Target, 2-amino-4-hydroxy-6-hydroxymethyldihydropteridine pyrophosphokinase (bacterial): MTAPVTACIGLGANLGDAAGTLRSAFAAIGALPDTALVAASPLYVTPAWGVEDQPDFVNAAARVTTTLPAPALLAALLDIERRFGRDRSREQRWGPRTLDLDLLLYGEAVIDLPGLQVPHPRLHERAFALVPLADVAPELRIAGHGSVREAAFRIDRGAIAAL
Starting binder, a minibinder of 86 residues: DDDDEERREFFEELFEELFEEFGDDENSPEAEFIRDLYEEFEEEFDSGNDDFTIATLILAAYRIYKKHGFDEDFFDALTELLLRNR

Predicted starting complex, target first:
Amino acid sequence: MTAPVTACIGLGANLGDAAGTLRSAFAAIGALPDTALVAASPLYVTPAWGVEDQPDFVNAAARVTTTLPAPALLAALLDIERRFGRDRSREQRWGPRTLDLDLLLYGEAVIDLPGLQVPHPRLHERAFALVPLADVAPELRIAGHGSVREAAFRIDRGAIAAL
Amino acid sequence: DDDDEERREFFEELFEELFEEFGDDENSPEAEFIRDLYEEFEEEFDSGNDDFTIATLILAAYRIYKKHGFDEDFFDALTELLLRNR
């Protein structure tokens, strides 16, 4: 019997009702087997000033406890992403994804496999991930980069704003 | 229909690779695991599930792993191979 692990998931969307998409994604994450949603961050927006072809991104983070092994948790997140793409109209089935889910942290593990890298290799550089992550898991550590709180404090937040 | 045949062939070749890597003793628990997983694949594919993917297969593998209590090292090795093909 595997002991529960704390894992953190980054969420992003920029098509249609992005905020509604993220709220629905939190519900989907909370419904995963062997997994409990412990905390959901506020939603954050980064304005896409000066670039009309890039809609604003909305980002958030989720903290879960899970007994799913990391590959199974990743597979479940990919399944959620695909369902959100499929739930759009059929003419948009092969278009851009409406939802991005990233496995940011999985306990204290350092995993570097094809398609499964944890901690996410650019997490420490990404304010859009760190800012919401700090709301739900400030004490967790990013291997080689200190705590989430420390990383979020050091980073330039730019124009990121809570919704 | 042509896409279905290509997808089925892809997964059939993947299962051949799984049996080669983990199931050379047909009576081993690993071979039995892979046969159970293959049955899940067949049922999903025959039912017309056009959303069947490597991720779906990993989730099916997890269900079998949890039900039968296999060694975590085997599950990790199996899913690592599956992830290489996603």
């Amino acid at each position: 019997m595997t002991a529960p692990v704390t894992a953190c998931i980054g969420l992003g969307a920029n098509l249609g009702d992005a905020a509604g998409t993220l709220r629905s994604a939190f519900a989907a994450i909370g419904a995963l087997p062997d997994t409990a949603l412990v905390a959901a961050s506020p939603l954050y927006v980064t304005p896409a000033w000066g670039v009309e072809d890039q809609p604003d991104f909305v980002n958030a983070a989720a903290r879960v406890t899970t007994t799913l092994p990391a590959p199974a948790l990743l597979a479940a997140l990919l399944d959620i992403e695909r369902r959100f793409g499929r739930d759009r109209s059929r003419e948009q089935r092969w278009g851009p994804r409406t939802l991005d889910l990233d496995l940011l942290l999985y306990g204290e593990a350092v995993i570097d496999l094809p398609g499964l890298q944890v901690p996410h290799p650019r997490l420490h550089e990404r304010a859009f991930a760190l800012v919401p992550l700090a709301d739900v898991a400030p004490e967790l550590r990013i291997a080689g980069h200190g705590s989430v709180r420390e990383a979020a404090f050091r980073i330039d937040r730019g124009a990121i704003a809570a919704l | 229909d042509d896409d279905d045949e290509e997808r089925r062939e892809f997964f059939e070749e993947l299962f051949e690779e799984l049996f080669e890597e983990f199931g050379d003793d047909e009576n081993s628990p690993e071979a039995e695991f892979i046969r159970d997983l293959y049955e899940e694949f067949e049922e999903e594919f025959d039912s017309g599930n056009d959303d069947f993917t490597i991720a779906t297969l990993i989730l099916a593998a997890y269900r079998i792993y949890k039900k039968h209590g296999f060694d975590e090292d085997f599950f990790d090795a199996l899913t690592e191979l599956l992830l290489r093909n996603r």

The target is an enzyme of bacterial folate synthesis. Structures and binding outcomes alike in these notes were computed by models; none was measured.

The site on the target was mostly greasy, with charge at its edges. Its helices offered A70, P71, A72, L74, A75, A76 and L78, and nearby loops and strands added L68, P69, L113, P114 and L116. Target R82 and R86 supplied positive charge, and target D34 a negative one.

In the starting model, binder helix 3 laid I58 and L59 on the alanines, while Y62 rested on L68, P69 and A72 and hydrogen-bonded to D34. K66 formed a salt bridge with D34, and D51, in the loop before helix 3, formed one with target R86. Helix 4 contributed F75, T79, E80, L83 and R84 along the prolines and leucines. The starting binder served as the first parent sequence.

### Step 1: L83N

Change: L83N, on helix 4. Predicted effect on the binder's hold on the target: looser than the parent sequence's. L83 had rested against target L116. With N83 the model no longer settled on a clear placement for the binder, so no new contact could be read. This was a single mutation, so the loss belonged to it. The likely reason is that asparagine's polar side chain was a poor partner for a leucine. The parent sequence stayed unchanged.

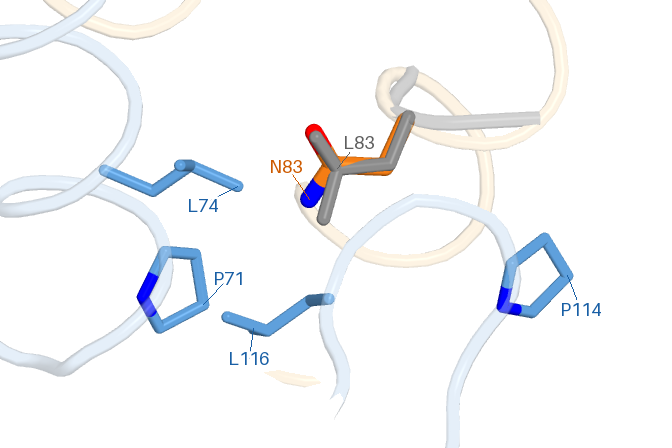
Close-up of L83N laid onto the earlier design's pose, with the old side chain gray, the new one orange and target residues P71, L74, P114 and L116 blue. In every panel, a dashed line is a polar contact in that particular model; the text follows the consensus of the predictions, so the two can differ.

### Step 2: L59K + L83F

Variant L59K + L83F was annotated as strongly affinity-lowering, a prediction relative to the parent sequence. L59, on helix 3, had sat against target A75 and A76, and L83 against target L116. Neither K59 nor F83 could be given a trustworthy position. Lysine probably suited the alanine surface badly, because it put a charge where leucine had been greasy. Phenylalanine kept the greasy character at 83 but was bulkier, and the pair did not show how much each mutation cost. Neither was carried forward.

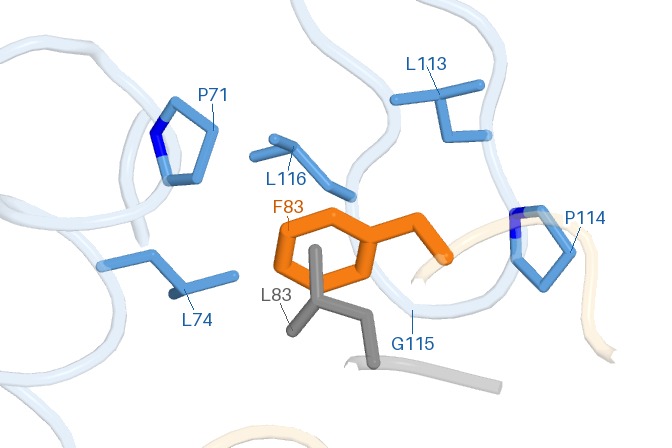
Close-up of L83F, with target residues P71, L74, L113, P114, G115 and L116.

### Step 3: F33A + T53D

If the parent sequence was edited by F33A + T53D, it was predicted to bind the target more strongly. F33, on helix 2, had no steady contact with the target, and neither did A33. The visible change was at position 53, in the loop before helix 3. T53 had only rested against target R82, whereas D53 formed a salt bridge with it. A negative side chain facing a positive one plausibly helped, though F33A came along and its share stayed unknown. Both mutations entered the new parent sequence.

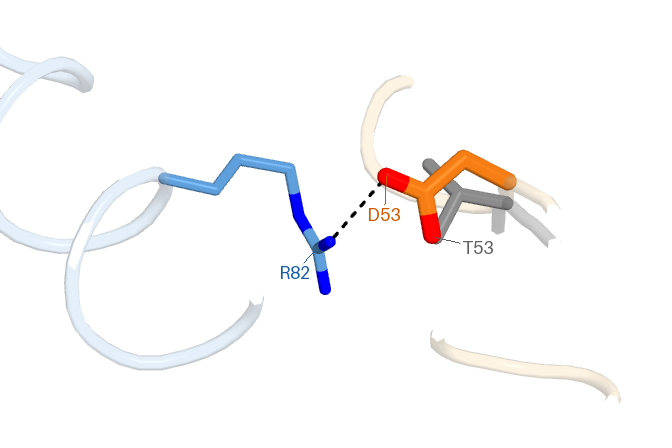
Close-up of T53D, with target residue R82.

### Step 4: D51G + A55S + R86Y

Carrying D51G + A55S + R86Y, the binder was predicted to bind worse than the parent sequence. D51 had held target R86 through a salt bridge and target R82 through a backbone hydrogen bond. A55, on helix 3, had touched target A75 and L78. Binder R86, near the chain's end, had covered target L78, and its side chain had hydrogen-bonded to the backbone of target G115. None of the replacements had a dependable pose. Glycine has no side chain, so the salt bridge from position 51 could not form, which may explain part of the loss. The three were not separated, and all were dropped.

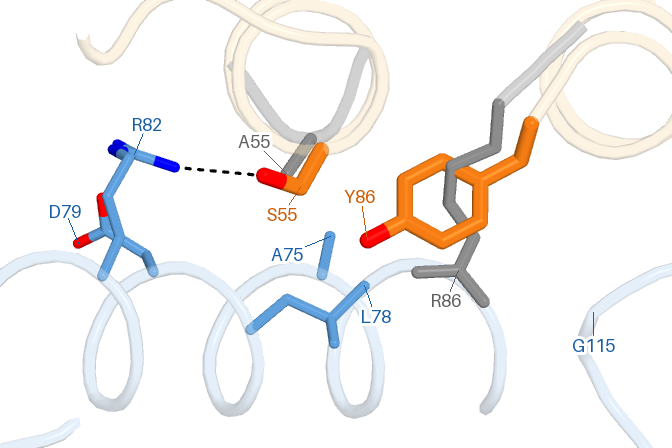
Close-up of A55S and R86Y, with target residues A75, L78, D79, R82 and G115.

### Step 5: I58V + Y62S

Change: I58V + Y62S, both on helix 3. Predicted effect on the binder's hold on the target: much looser than before. I58 had leaned on target P71 and A75. Y62 had covered target L68, P69 and A72 while hydrogen-bonding to D34. After the change, the model gave no reliable placement for either residue. Serine is far smaller than tyrosine and has no ring, so it probably could not cover the same greasy patch. Valine was the milder swap, but its effect could not be read separately. The parent sequence kept I58 and Y62.

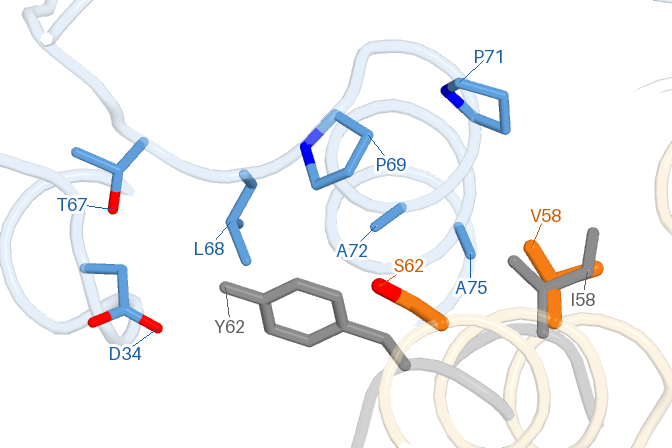
Close-up of Y62S and I58V, with target residues D34, T67, L68, P69, P71, A72 and A75.

### Step 6: E80L + R84W

Variant E80L + R84W was annotated as strongly affinity-lowering, again by prediction. Both positions lie on helix 4, where E80 had rested on target L113 and R84 on target P114. Both replacements were greasy and faced greasy residues, yet the modelled complex lost its definition. The old contacts alone did not explain so large a drop. One possibility is that tryptophan was too bulky for the space at 84. Neither mutation was kept.

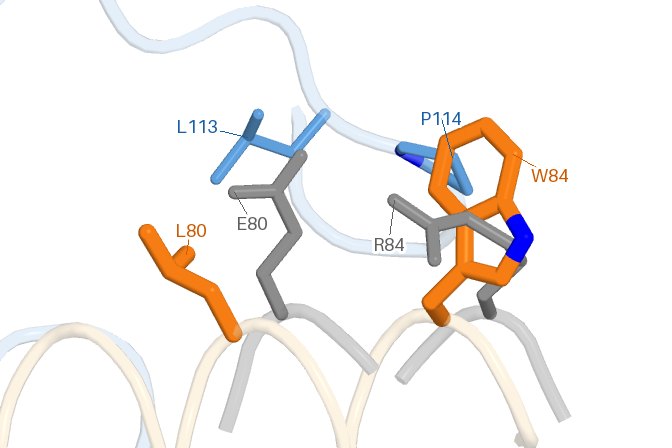
Close-up of E80L and R84W, with target residues L113 and P114.

### Step 7: D76Y

If the parent sequence was edited by D76Y, on helix 4, it was predicted to bind the target more strongly. D76 had made no steady contact with the target. Y76 lay against target P69 and P71. Elsewhere, binder R86 lost its hydrogen bond to the backbone of G115, so the gain came in spite of that loss. An aromatic ring is a good partner for prolines, which likely accounts for the improvement. As the only mutation in the step, D76Y could take the credit, and it joined the parent sequence.

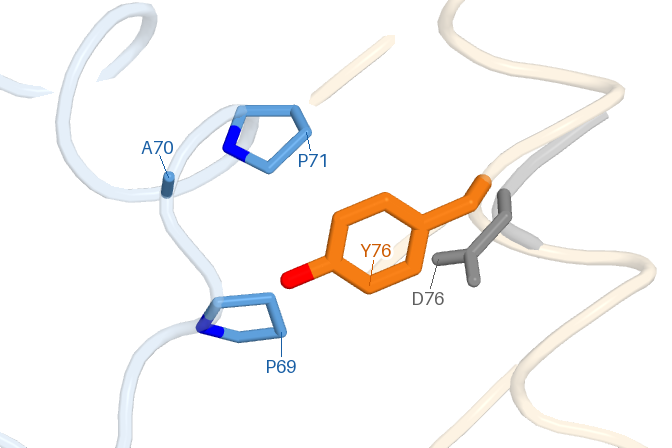
Close-up of D76Y, with target residues P69, A70 and P71.

### Step 8: D51E + Y76F + R86K

Carrying D51E + Y76F + R86K, the binder was predicted to bind worse than the parent sequence. E51 still touched target R82, but its salt bridge ran to R82 in place of target R86. F76 kept the tyrosine's contacts with P69 and P71. K86 made only slight contact with target L78, which binder R86 had covered. The thinner cover over L78 and the shifted salt bridge are both plausible causes, and the step could not choose between them. All three were set aside.

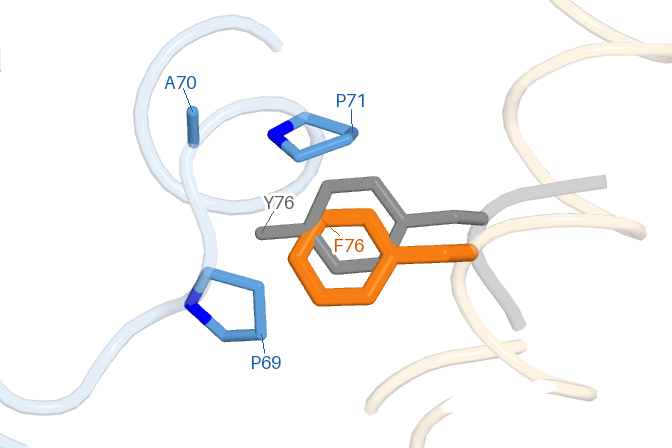
Close-up of Y76F, with target residues P69, A70 and P71.

### Step 9: D53Y + Y76F + R84K

Change: D53Y + Y76F + R84K. Predicted effect on the binder's hold on the target: much looser than the parent sequence's. Y53 still lay against target R82, but the salt bridge made by D53 was gone. F76 touched P71 and no longer P69. K84 stayed on P114, as R84 had. Losing the negative charge opposite R82 was the clearest change and a likely contributor, although the mutations were not tested apart. The parent sequence kept D53, Y76 and R84.

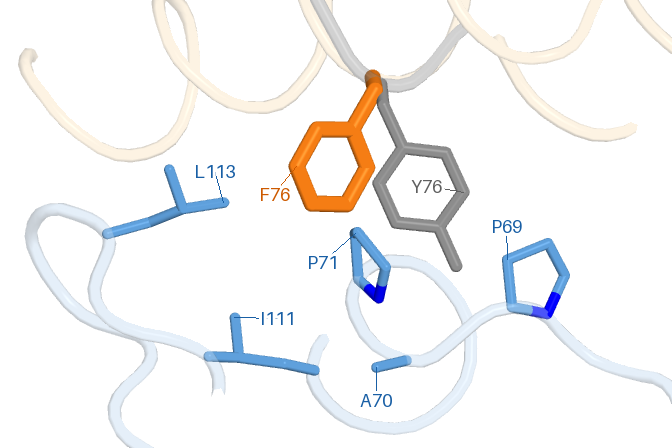
Close-up of Y76F, with target residues P69, A70, P71, I111 and L113.

### Step 10: Y62K + F75R

Variant Y62K + F75R was annotated as strongly affinity-lowering, according to the prediction. Y62 had its hydrogen bond to target D34 and its cover over L68, P69 and A72, and F75, on helix 4, had pressed against P69. Neither K62 nor R75 settled into a believable position. The step replaced two aromatic rings with charged chains beside a greasy patch, and that mismatch probably explains the loss. Which ring mattered more remained open, and both stayed in the parent sequence.

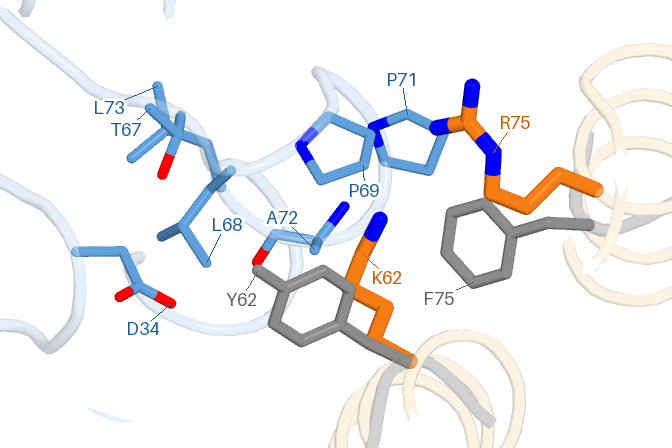
Close-up of Y62K and F75R laid onto the earlier design's pose, with target residues D34, T67, L68, P69, P71, A72 and L73.

### Step 11: D4L + F10E + R86L

If the parent sequence was edited by D4L + F10E + R86L, it was predicted to bind the target more strongly. Positions 4 and 10, on helix 1, had no steady contact with the target before or after. At position 86, leucine rested on target L78 just as arginine had. A greasy side chain suits a leucine neighbor, so R86L may have helped, but the contact list barely changed and the gain could not be assigned. All three mutations were carried forward.

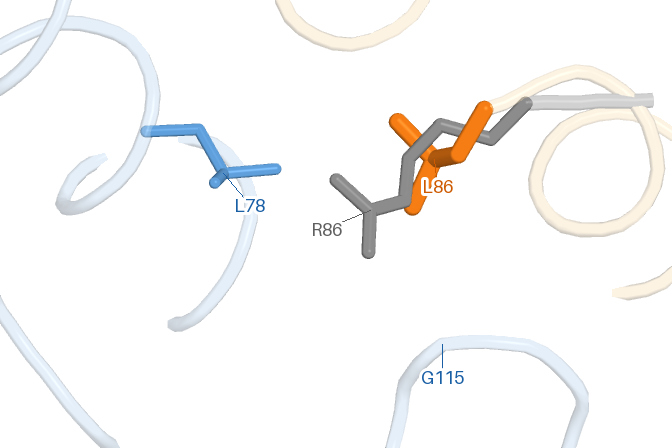
Close-up of R86L, with target residues L78 and G115.

### Step 12: F22L + H68R + L81I

Carrying F22L + H68R + L81I, the binder was predicted to bind like the parent sequence. F22 on helix 1, H68 on helix 3 and L81 on helix 4 had no steady contact with the target, and their replacements made none. With nothing altered at the interface, a flat result was unsurprising. The parent sequence was left as it stood.

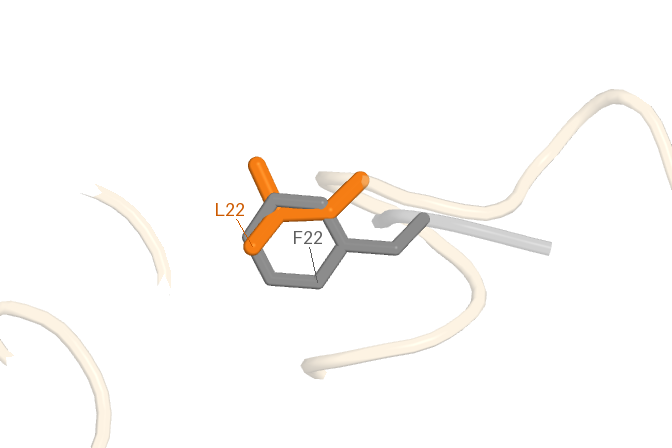
Close-up of F22L, with no target residue close enough to be drawn.

### Step 13: D51E + L83V

Change: D51E + L83V. Predicted effect on the binder's hold on the target: much looser. D51 had formed salt bridges with both target R82 and R86, along with a backbone hydrogen bond to R82. E51 kept only the salt bridge with R82 and a looser touch on R86. V83 met G115 and L116, where L83 had met L113 and L116. Valine is smaller than leucine and may have filled the space less well, but either mutation could have done the damage. Both were discarded.

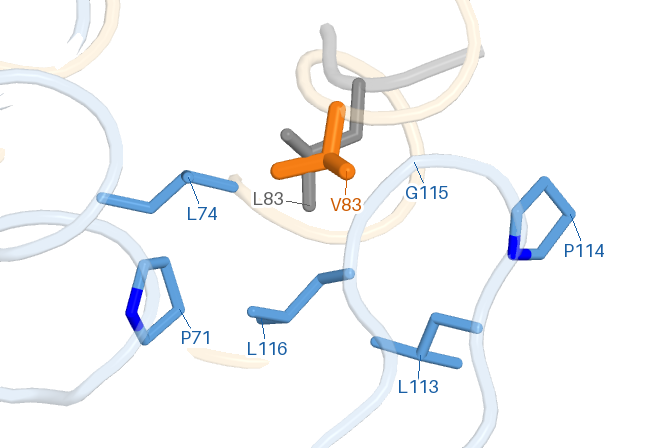
Close-up of L83V, with target residues P71, L74, L113, P114, G115 and L116.

### Step 14: E9A + A55P + T79S

Variant E9A + A55P + T79S was annotated as affinity-enhancing, by prediction against the parent sequence. Position 9, on helix 1, stayed clear of the target. P55 kept the contacts of A55 with target A75 and L78, and S79 kept that of T79 with P71. The gains appeared at neighbors: F75 now also reached P71 and A72, and the side chain of Y76 hydrogen-bonded to the backbone of A70. Proline is stiffer than alanine and may have steadied the start of helix 3, but the contacts did not say which mutation brought the gains. All three joined the parent sequence.

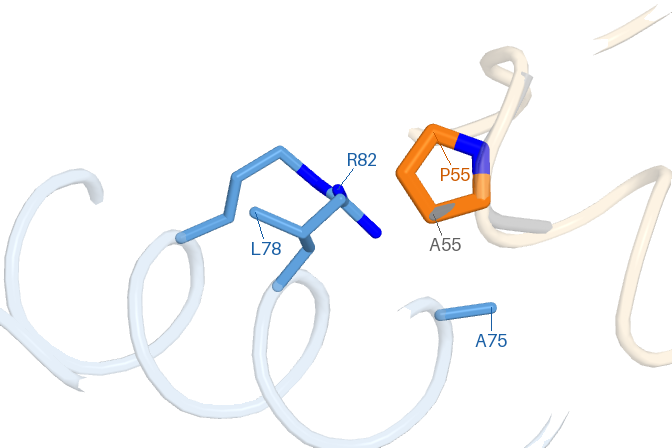
Close-up of A55P, with target residues A75, L78 and R82.

### Step 15: D53F + L59A + F75T

If the parent sequence was edited by D53F + L59A + F75T, it was predicted to bind the target far less strongly. D53 had its salt bridge with target R82, L59 its place on A75 and A76, and F75 its cover over P69, P71 and A72. No replacement held a position the model could vouch for. The step removed a charge and shrank two greasy side chains, so a large loss fitted, though it could not be divided among them. The parent sequence kept all three residues.

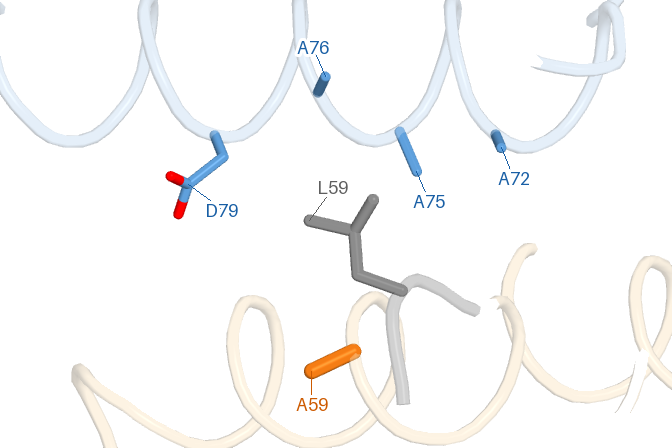
Close-up of L59A laid onto the earlier design's pose, with target residues A72, A75, A76 and D79.

### Step 16: R7T + R84K + N85R

Carrying R7T + R84K + N85R, the binder was predicted to bind about as well as the parent sequence. Positions 7, on helix 1, and 85, on helix 4, had no steady contact with the target in either version. K84 rested on P114 as R84 had. Both are long, positively charged side chains, which probably made them interchangeable here. The mutations were not adopted.

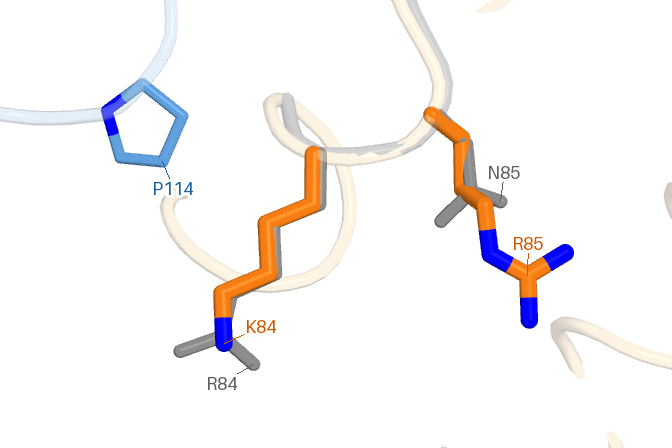
Close-up of R84K and N85R, with target residue P114.

### The final sequence

The best design was the parent sequence left by step 14. It carried D4L, E9A, F10E, F33A, T53D, A55P, D76Y, T79S and R86L, and was predicted to bind far better than the starting binder.

Final binder: DDDLEERRAEFEELFEELFEEFGDDENSPEAEAIRDLYEEFEEEFDSGNDDFDIPTLILAAYRIYKKHGFDEDFFYALSELLLRNL

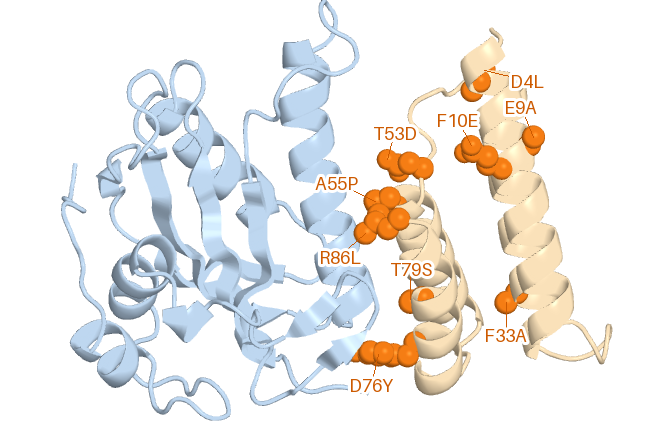
The whole final complex, target pale blue and binder pale orange, with the side chains that differ from the start as orange spheres.

### What this target wants from a binder

The predictions favored a greasy center with acids at one edge. Against target L68, P69, P71 and A72, they favored aromatic rings at Y62, F75 and Y76. Only D76Y was tested alone; serine or lysine at 62 and arginine or threonine at 75 appeared only in mixed steps that lost heavily. Phenylalanine at 76 kept much of the contact, but both steps that carried it lost.

Leucine was favored at 59, over A75 and A76, and at 83, against L116. Asparagine at 83 lost on its own, while phenylalanine and valine there lost in company. At 86 a leucine covering L78 looked suitable, with the doubt that its step held two other mutations.

Near target R82 and R86, the predictions favored aspartate at 51 and 53. Glutamate at 51 kept a salt bridge, yet both steps with it lost, so the shorter acid looked safer. K66, paired with target D34, was never varied. At 84, arginine and lysine seemed equivalent against P114, while tryptophan appeared only in a step that lost heavily.

The things to avoid were charged or polar side chains over the greasy center, undersized replacements for its large residues, and loss of the acids facing the arginines. Mutations away from the interface gave no clear lesson, since those in winning steps always came with others.